# Mutating a minibinder against a MarR-type protein

An arginine sits on a strand of the target, an HTH marR-type domain-containing protein from Alphaproteobacteria. Around it lie a leucine, a proline and lysine-bearing loops, with a helix alongside. All structures and binding outcomes here are computed, not measured.

Target: MNMRELENIYPSILKTIRSDKKDLTERQKGVLLTVYLMEDLQTVKSLSKHLGVSKAAISRAIDTLESYGFIRRLPDKRDKRSIIVNKTVQGKVYIDNWNESLVNPTNN

Starting binder: PPDLDKAIDYLFDAIKFYKEVADEYKNNPDLINLLIKAINDAEDRIREFAGAIEEYEKLKKALQ

Folding the sequences together gives this model.
């Protein structure tokens, strides 16, 4: 078993824990990253199908992420009767900081 | 009555513009905070107008 990879990433994990950043569950991370990194996966139904998780669990993850300000439910511009989750400025900042912490774990 | 559908489209365009400015000036926290507030206010208006359109369509259908 090669433990060097775990030893290499361990300092970045500690840095994240020591920060004031929101501590997201894996399900919340999955929803957030899917919305920000994928195209047109912005509904409870499409997120449920993509992640293989129940619609109720997706809806709860969305509620939490919305309460943090990282996503927001809005009418779809293309069909204003439909509701989609949208990106936010604050969520973009969170995602960019997360990405930078993975690339440069010693610079923070 | 005003075209609420066009008003929603205008609000989505404004939000897109505000997000582009926020990305370009991300090192200006006072501007970022103002843009976040402006975006949230525009999104609240979109919800109000979309709700009003839905009520109008329900009433129109009920009168047929």

The 64-residue binder meets this site with two helices. Residues numbered above 64 are the target's; the rest are the binder's unless stated. Each variant is compared with its parent, the best design so far.

## F12Y and D23Q

Problem: With these mutations, would the modelled binder hold the target more firmly?

Solution: No, less firmly, so the parent stays. On helix 1, F12 rests against L74 and K77. Y12 keeps K77 and hydrogen-bonds to the P75 backbone, but leaves L74. Neutral Q23 only brushes K92, giving up the salt bridge of D23, which may outweigh the new hydrogen bond.

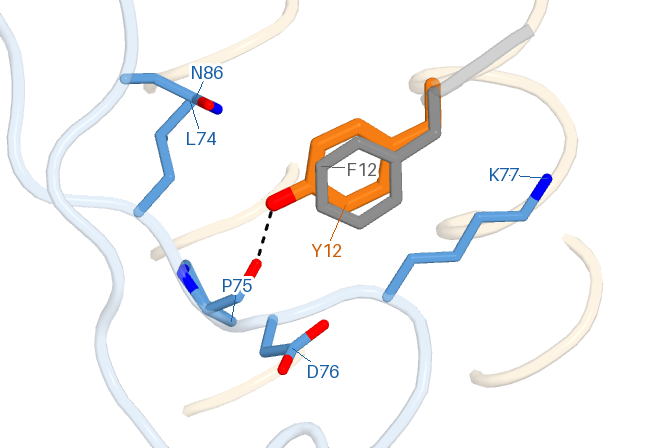
F12Y beside target L74, P75 and K77, with the old side chain gray, the new one orange and target residues blue. These views use one predicted model apiece and draw its polar contacts as dashes; a bond that most other predictions lack is treated as absent in the text.

## F12W and R47Y

Problem: Is this variant predicted to outperform its parent?

Solution: No, it underperforms badly and is dropped. It has no reliable placement on the target. In the parent, R47 on helix 2 lies against L74 and hydrogen-bonds to the R73 backbone, despite the like charge of R72. Larger rings on both helices may crowd L74.

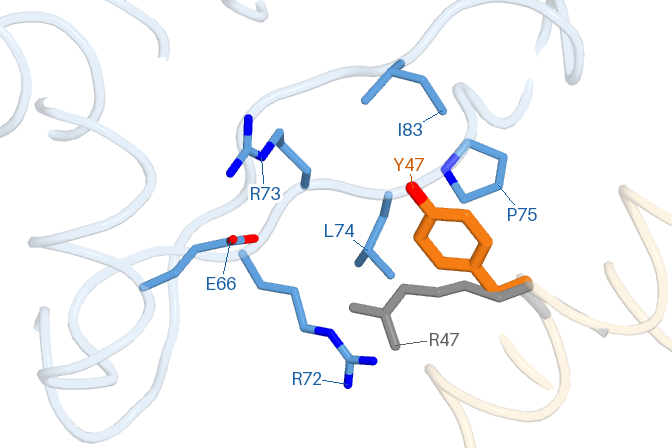
R47Y near target R72, R73 and L74.

## F12Y, K19I and D23S

Problem: What is the predicted consequence for binding?

Solution: Enhanced binding; this becomes the parent. Y12 bonds to the P75 backbone, retains L74 and K77, and reaches I84. I19 trades lysine's hydrogen bond to the K87 backbone for packing against K87, T88 and K92, plausibly suiting the lysines' nonpolar stems. S23 replaces the K92 salt bridge with packing and a hydrogen bond to D96. K26 pairs with E100, while D9 and D13 lose their salt bridges. Since F12Y also appears in a weaker variant, the changes at 19 and 23 probably matter.

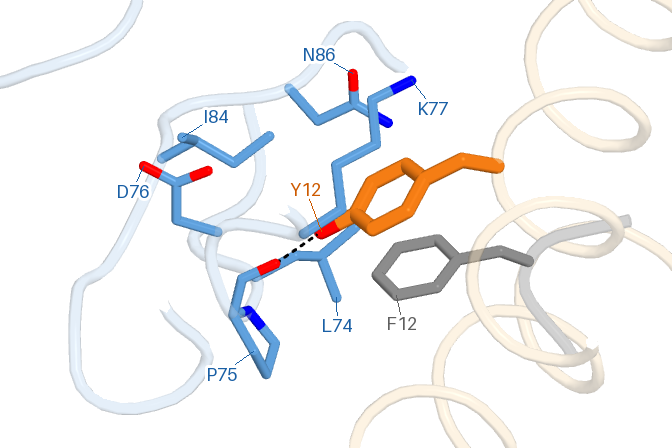
F12Y among target L74, P75, K77 and I84.

## I8Q and A22L

Problem: Is predicted binding stronger or weaker?

Solution: Much weaker; neither mutation is kept. On helix 1, position 8 moves from K80 to K77. L22 adds K92 to alanine's V89 contact, but S23 loses K92 and D96, and I32 leaves V89. The larger leucine may push its neighbors off the target helix.

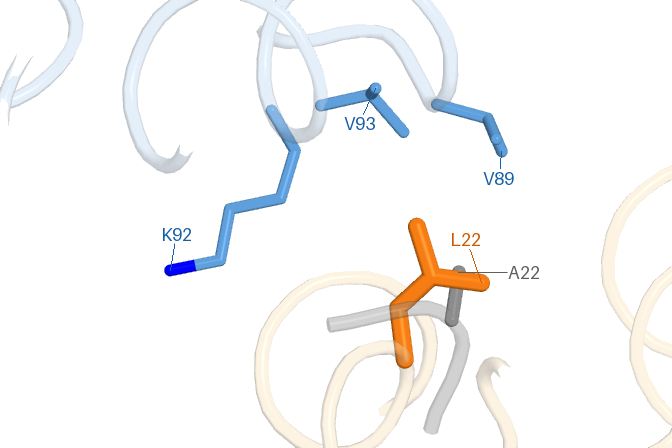
A22L facing target V89, K92 and V93.

## I36L and E43D

Problem: Would these helix 2 mutations tighten the predicted grip?

Solution: No, they loosen it, and the parent stands. L36 still touches V89, and D43 keeps glutamate's L74 contact and R72 salt bridge. Farther away, the S23–D96 and K26–E100 links disappear. Even conservative replacements may shift how the helices sit.

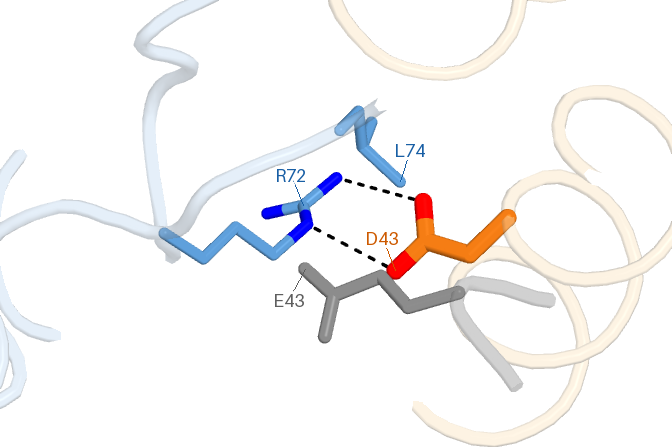
E43D beside target R72 and L74.

## Y10D, I36K and A50E

Problem: Does this variant beat its parent in predicted binding?

Solution: No, it falls far behind and is discarded. Its position on the target is uncertain. Y10 has no consistent target contact, but I36 touches V89, and A50 touches P75 and K80. Charges probably suit the nonpolar valine and proline poorly.

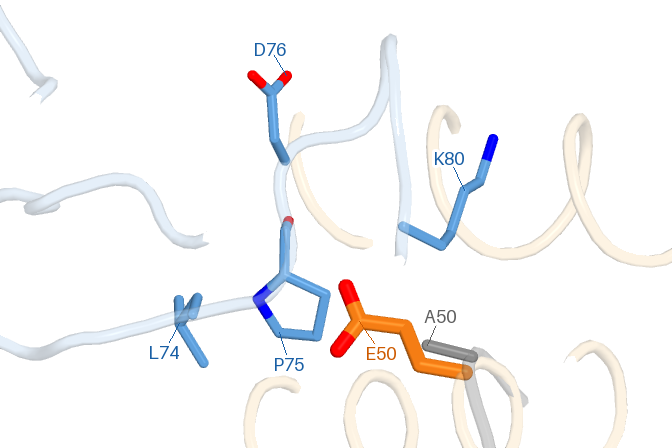
A50E overlaid on the parent's pose, near target P75 and K80.

## D5W, I19Q and N40D

Problem: How does computed binding respond?

Solution: It is sharply reduced, so nothing carries forward. No dependable complex emerges. W5 cannot reproduce the D5–K80 salt bridge, and Q19 puts a polar amide where isoleucine meets K87, T88 and K92. D40 could attract R72, which N40 only grazes, but any benefit is hidden.

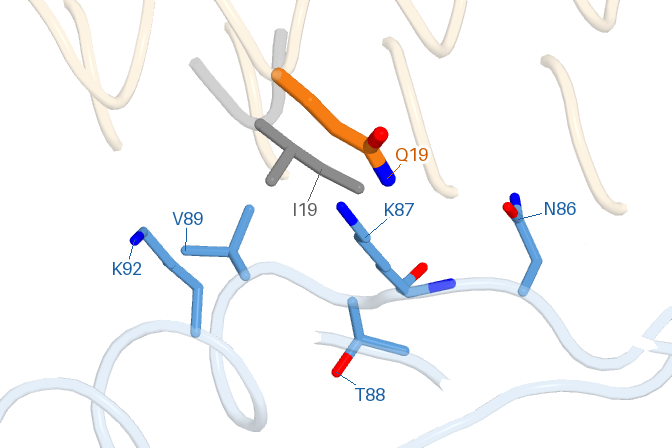
I19Q near target K87, T88 and K92.

## Y12F and E43L

Problem: Stronger or weaker, according to the prediction?

Solution: Far weaker, with no convincing binding arrangement; the parent remains. F12 lacks the hydroxyl that bonds to the P75 backbone, and L43 lacks the charge that pairs with R72. Greasy side chains alone seem insufficient here, although the two losses cannot be separated.

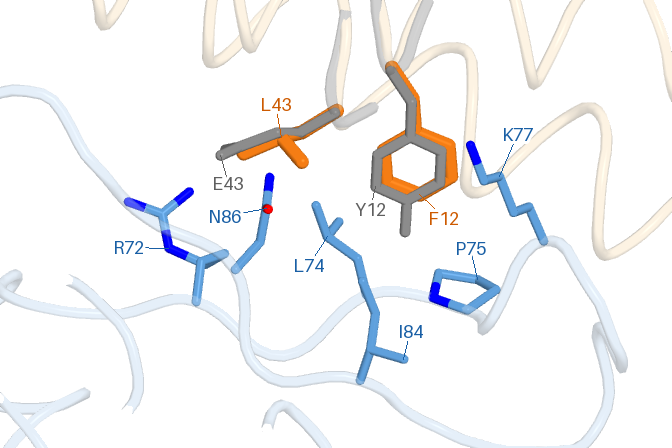
Y12F and E43L overlaid on the parent's pose, around target R72, L74 and P75.

## I36V, E43R and R47Q

Problem: Would this binder be expected to hold on more firmly?

Solution: No, far less firmly, and it is set aside. The model cannot place it with confidence. R43 swaps a salt bridge to R72 for likely repulsion. V36 offers V89 less surface, and Q47 shortens the side chain that reaches R73 and L74.

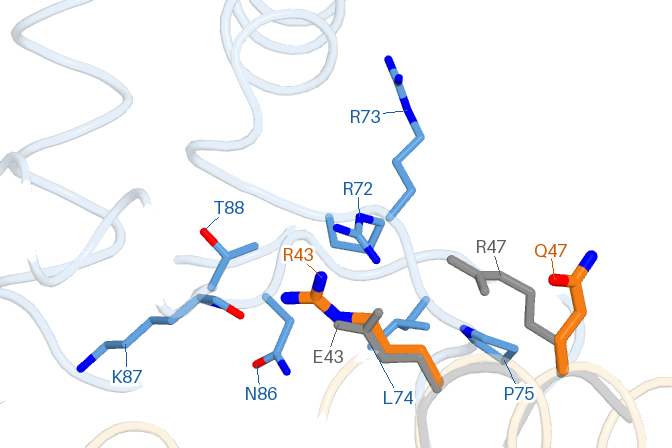
R47Q and E43R overlaid on the parent's pose, near target R72, R73 and L74.

## I8K and I19L

Problem: Is it correct that this variant outperforms its parent in the model?

Solution: Incorrect; it does much worse and is not retained. Its docking is unresolved. K8 brings positive charge to where isoleucine touches K80, probably causing repulsion. L19 stays hydrophobic, but its different branching may fit K87, T88 and K92 less well.

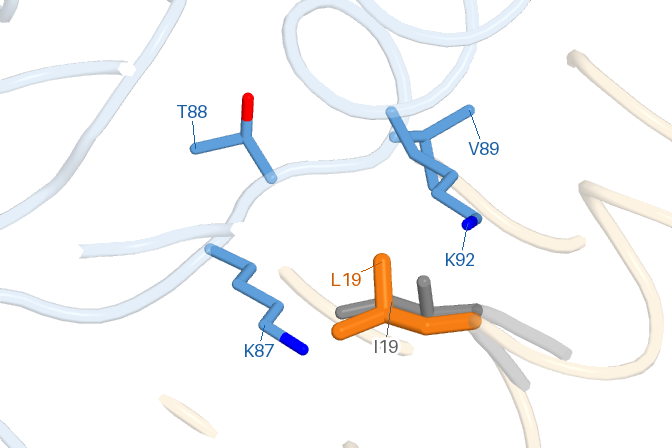
I19L beside target K87, T88 and K92.

## Y12E, I32V and A50Q

Problem: What happens to predicted binding?

Solution: It drops steeply, leaving the parent in place. No trustworthy pose is found. E12 could attract K77 but has no ring to cover L74 and I84. On helix 2, V32 trims a side chain touching V89, while Q50 adds polar bulk beside P75.

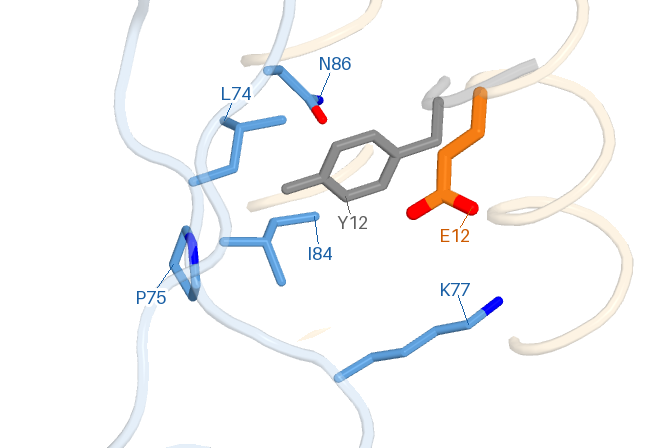
Y12E among target L74, P75, K77 and I84.

## I39A and D44E

Problem: Which word fits the modelled binding, stronger or weaker?

Solution: Stronger, by a wide margin; this is the new parent. Both positions are on helix 2. Residue 39 only skims V89 before and after, and neither acid at 44 makes a lasting target contact, so their own contacts do not explain the gain. Elsewhere, I19 gains V89, A22 and I32 lose it, and K26 and I32 gain V93. Less bulk at 39 may let the binder resettle, and both replacements generally favor helices.

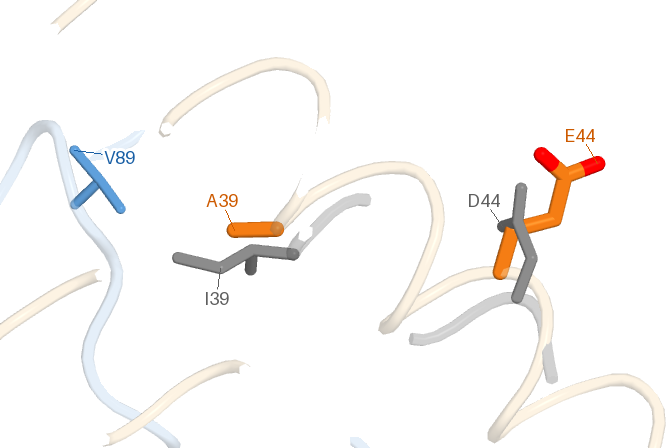
I39A and D44E, shown with target V89.

## E43Q and I46T

Problem: With this pair, would the predicted hold be firmer?

Solution: No, much less firm, so both are rejected. Q43 hydrogen-bonds to R72 and the K87 backbone but forfeits the salt bridge. T46 still meets P75, with less hydrophobic surface than isoleucine. K26 also loses V93 and D96. New salt bridges, D9–K77 and R47–E66, apparently cannot compensate.

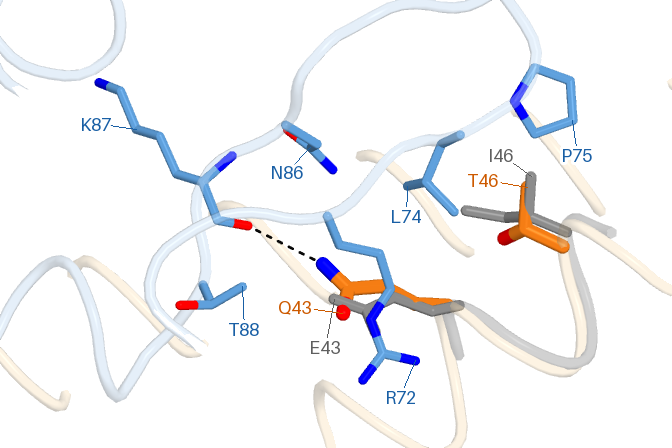
E43Q and I46T near target R72, L74, P75 and K87.

## D9E and A50L

Problem: Is this variant expected to outbind its parent?

Solution: No, it underperforms and goes no further. E9, like D9, only brushes K77, and L50 keeps alanine's contacts with P75 and K80. However, I8 loses K80, and Y12 loses I84 and N86. Extra bulk at 50 may lever helix 1 away.

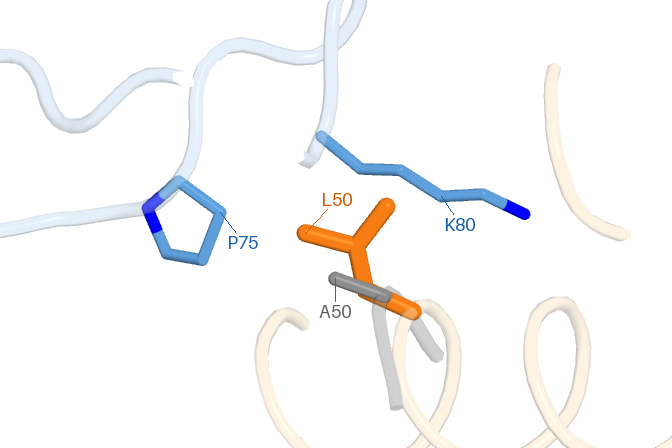
A50L against target P75 and K80.

## D5N, I15L and A22L

Problem: What is the computed effect of these helix 1 mutations?

Solution: Reduced binding; the parent is unchanged. N5 loses the K80 salt bridge, and position 15 stays marginal. L22 presses against V89, K92 and V93, much more contact than alanine makes. Yet S23 again loses K92 and D96, strengthening the suspicion that leucine displaces its neighbor.

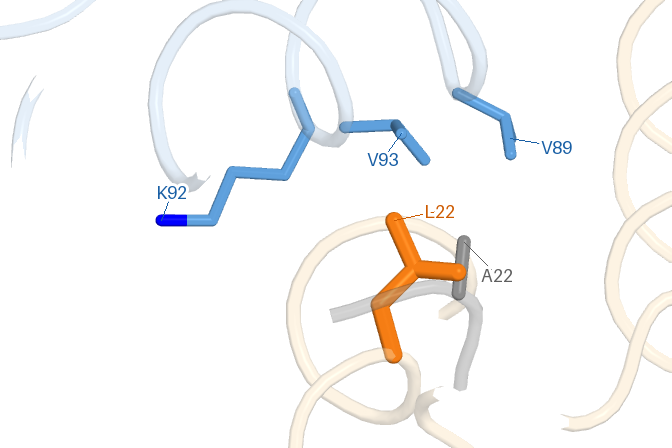
A22L beside target V89, K92 and V93.

## I15H, L35I and E43S

Problem: Does predicted binding come out stronger or weaker?

Solution: Weaker, so the parent is kept. H15 makes only glancing contacts, as isoleucine does, and I35 preserves leucine's contact with V89. S43 touches L74 and hydrogen-bonds to R72, but the salt bridge is gone, as is the N40–R72 hydrogen bond. A looser hold on R72 may contribute.

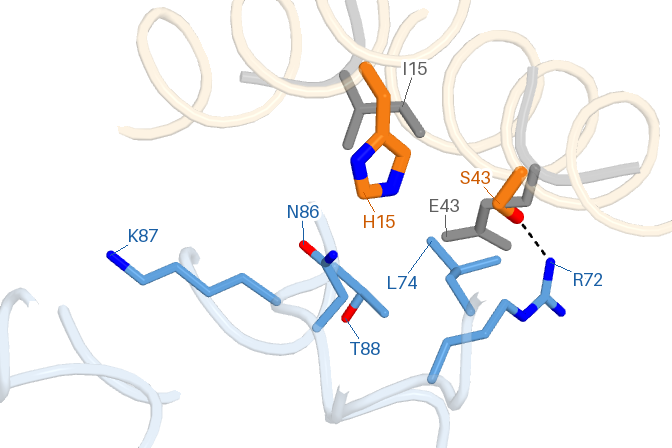
E43S and I15H near target R72, L74, N86 and K87.

## What the target wants

The best design carries F12Y, K19I, D23S, I39A and D44E. It has a confidently modelled interface and is predicted to bind far better than the start.

Final binder: PPDLDKAIDYLYDAIKFYIEVASEYKNNPDLINLLIKAANDAEERIREFAGAIEEYEKLKKALQ

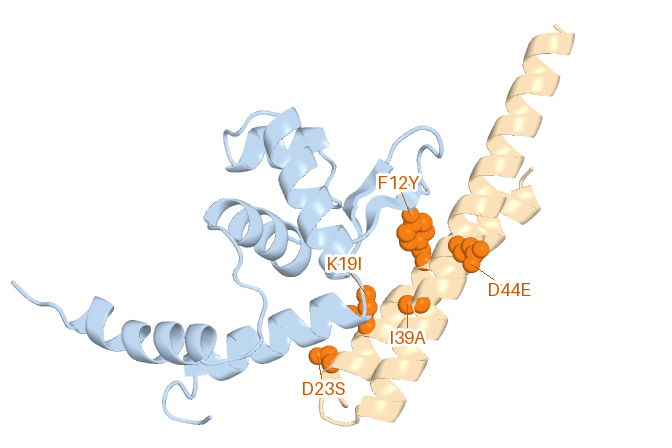
The final complex, with the target pale blue, the binder pale orange and side chains that differ from the start as orange spheres.

Because every variant combines mutations, preferences at single positions are inferences. Along the target's strands and loops, the predictions favor tyrosine at 12, covering L74 and I84 while bonding to the P75 backbone. They favor glutamate at 43 to pair with R72, supported by N40, with R47 reaching the R73 backbone. I46 and a small A50 suit P75, while D5 and I8 meet K80.

Along the target helix, they favor isoleucine at 19 against K87 through K92, and hydrophobic residues at 32, 35 and 36 against V89 and V93. Serine at 23 bonds to D96, and lysine at 26 reaches N97 and E100. The best model also has alanine at 39 and glutamate at 44, although neither grips the target.

The predictions discourage added bulk at 22 or 50, charge at 36, positive charge facing K80, and replacing E43, even with aspartate.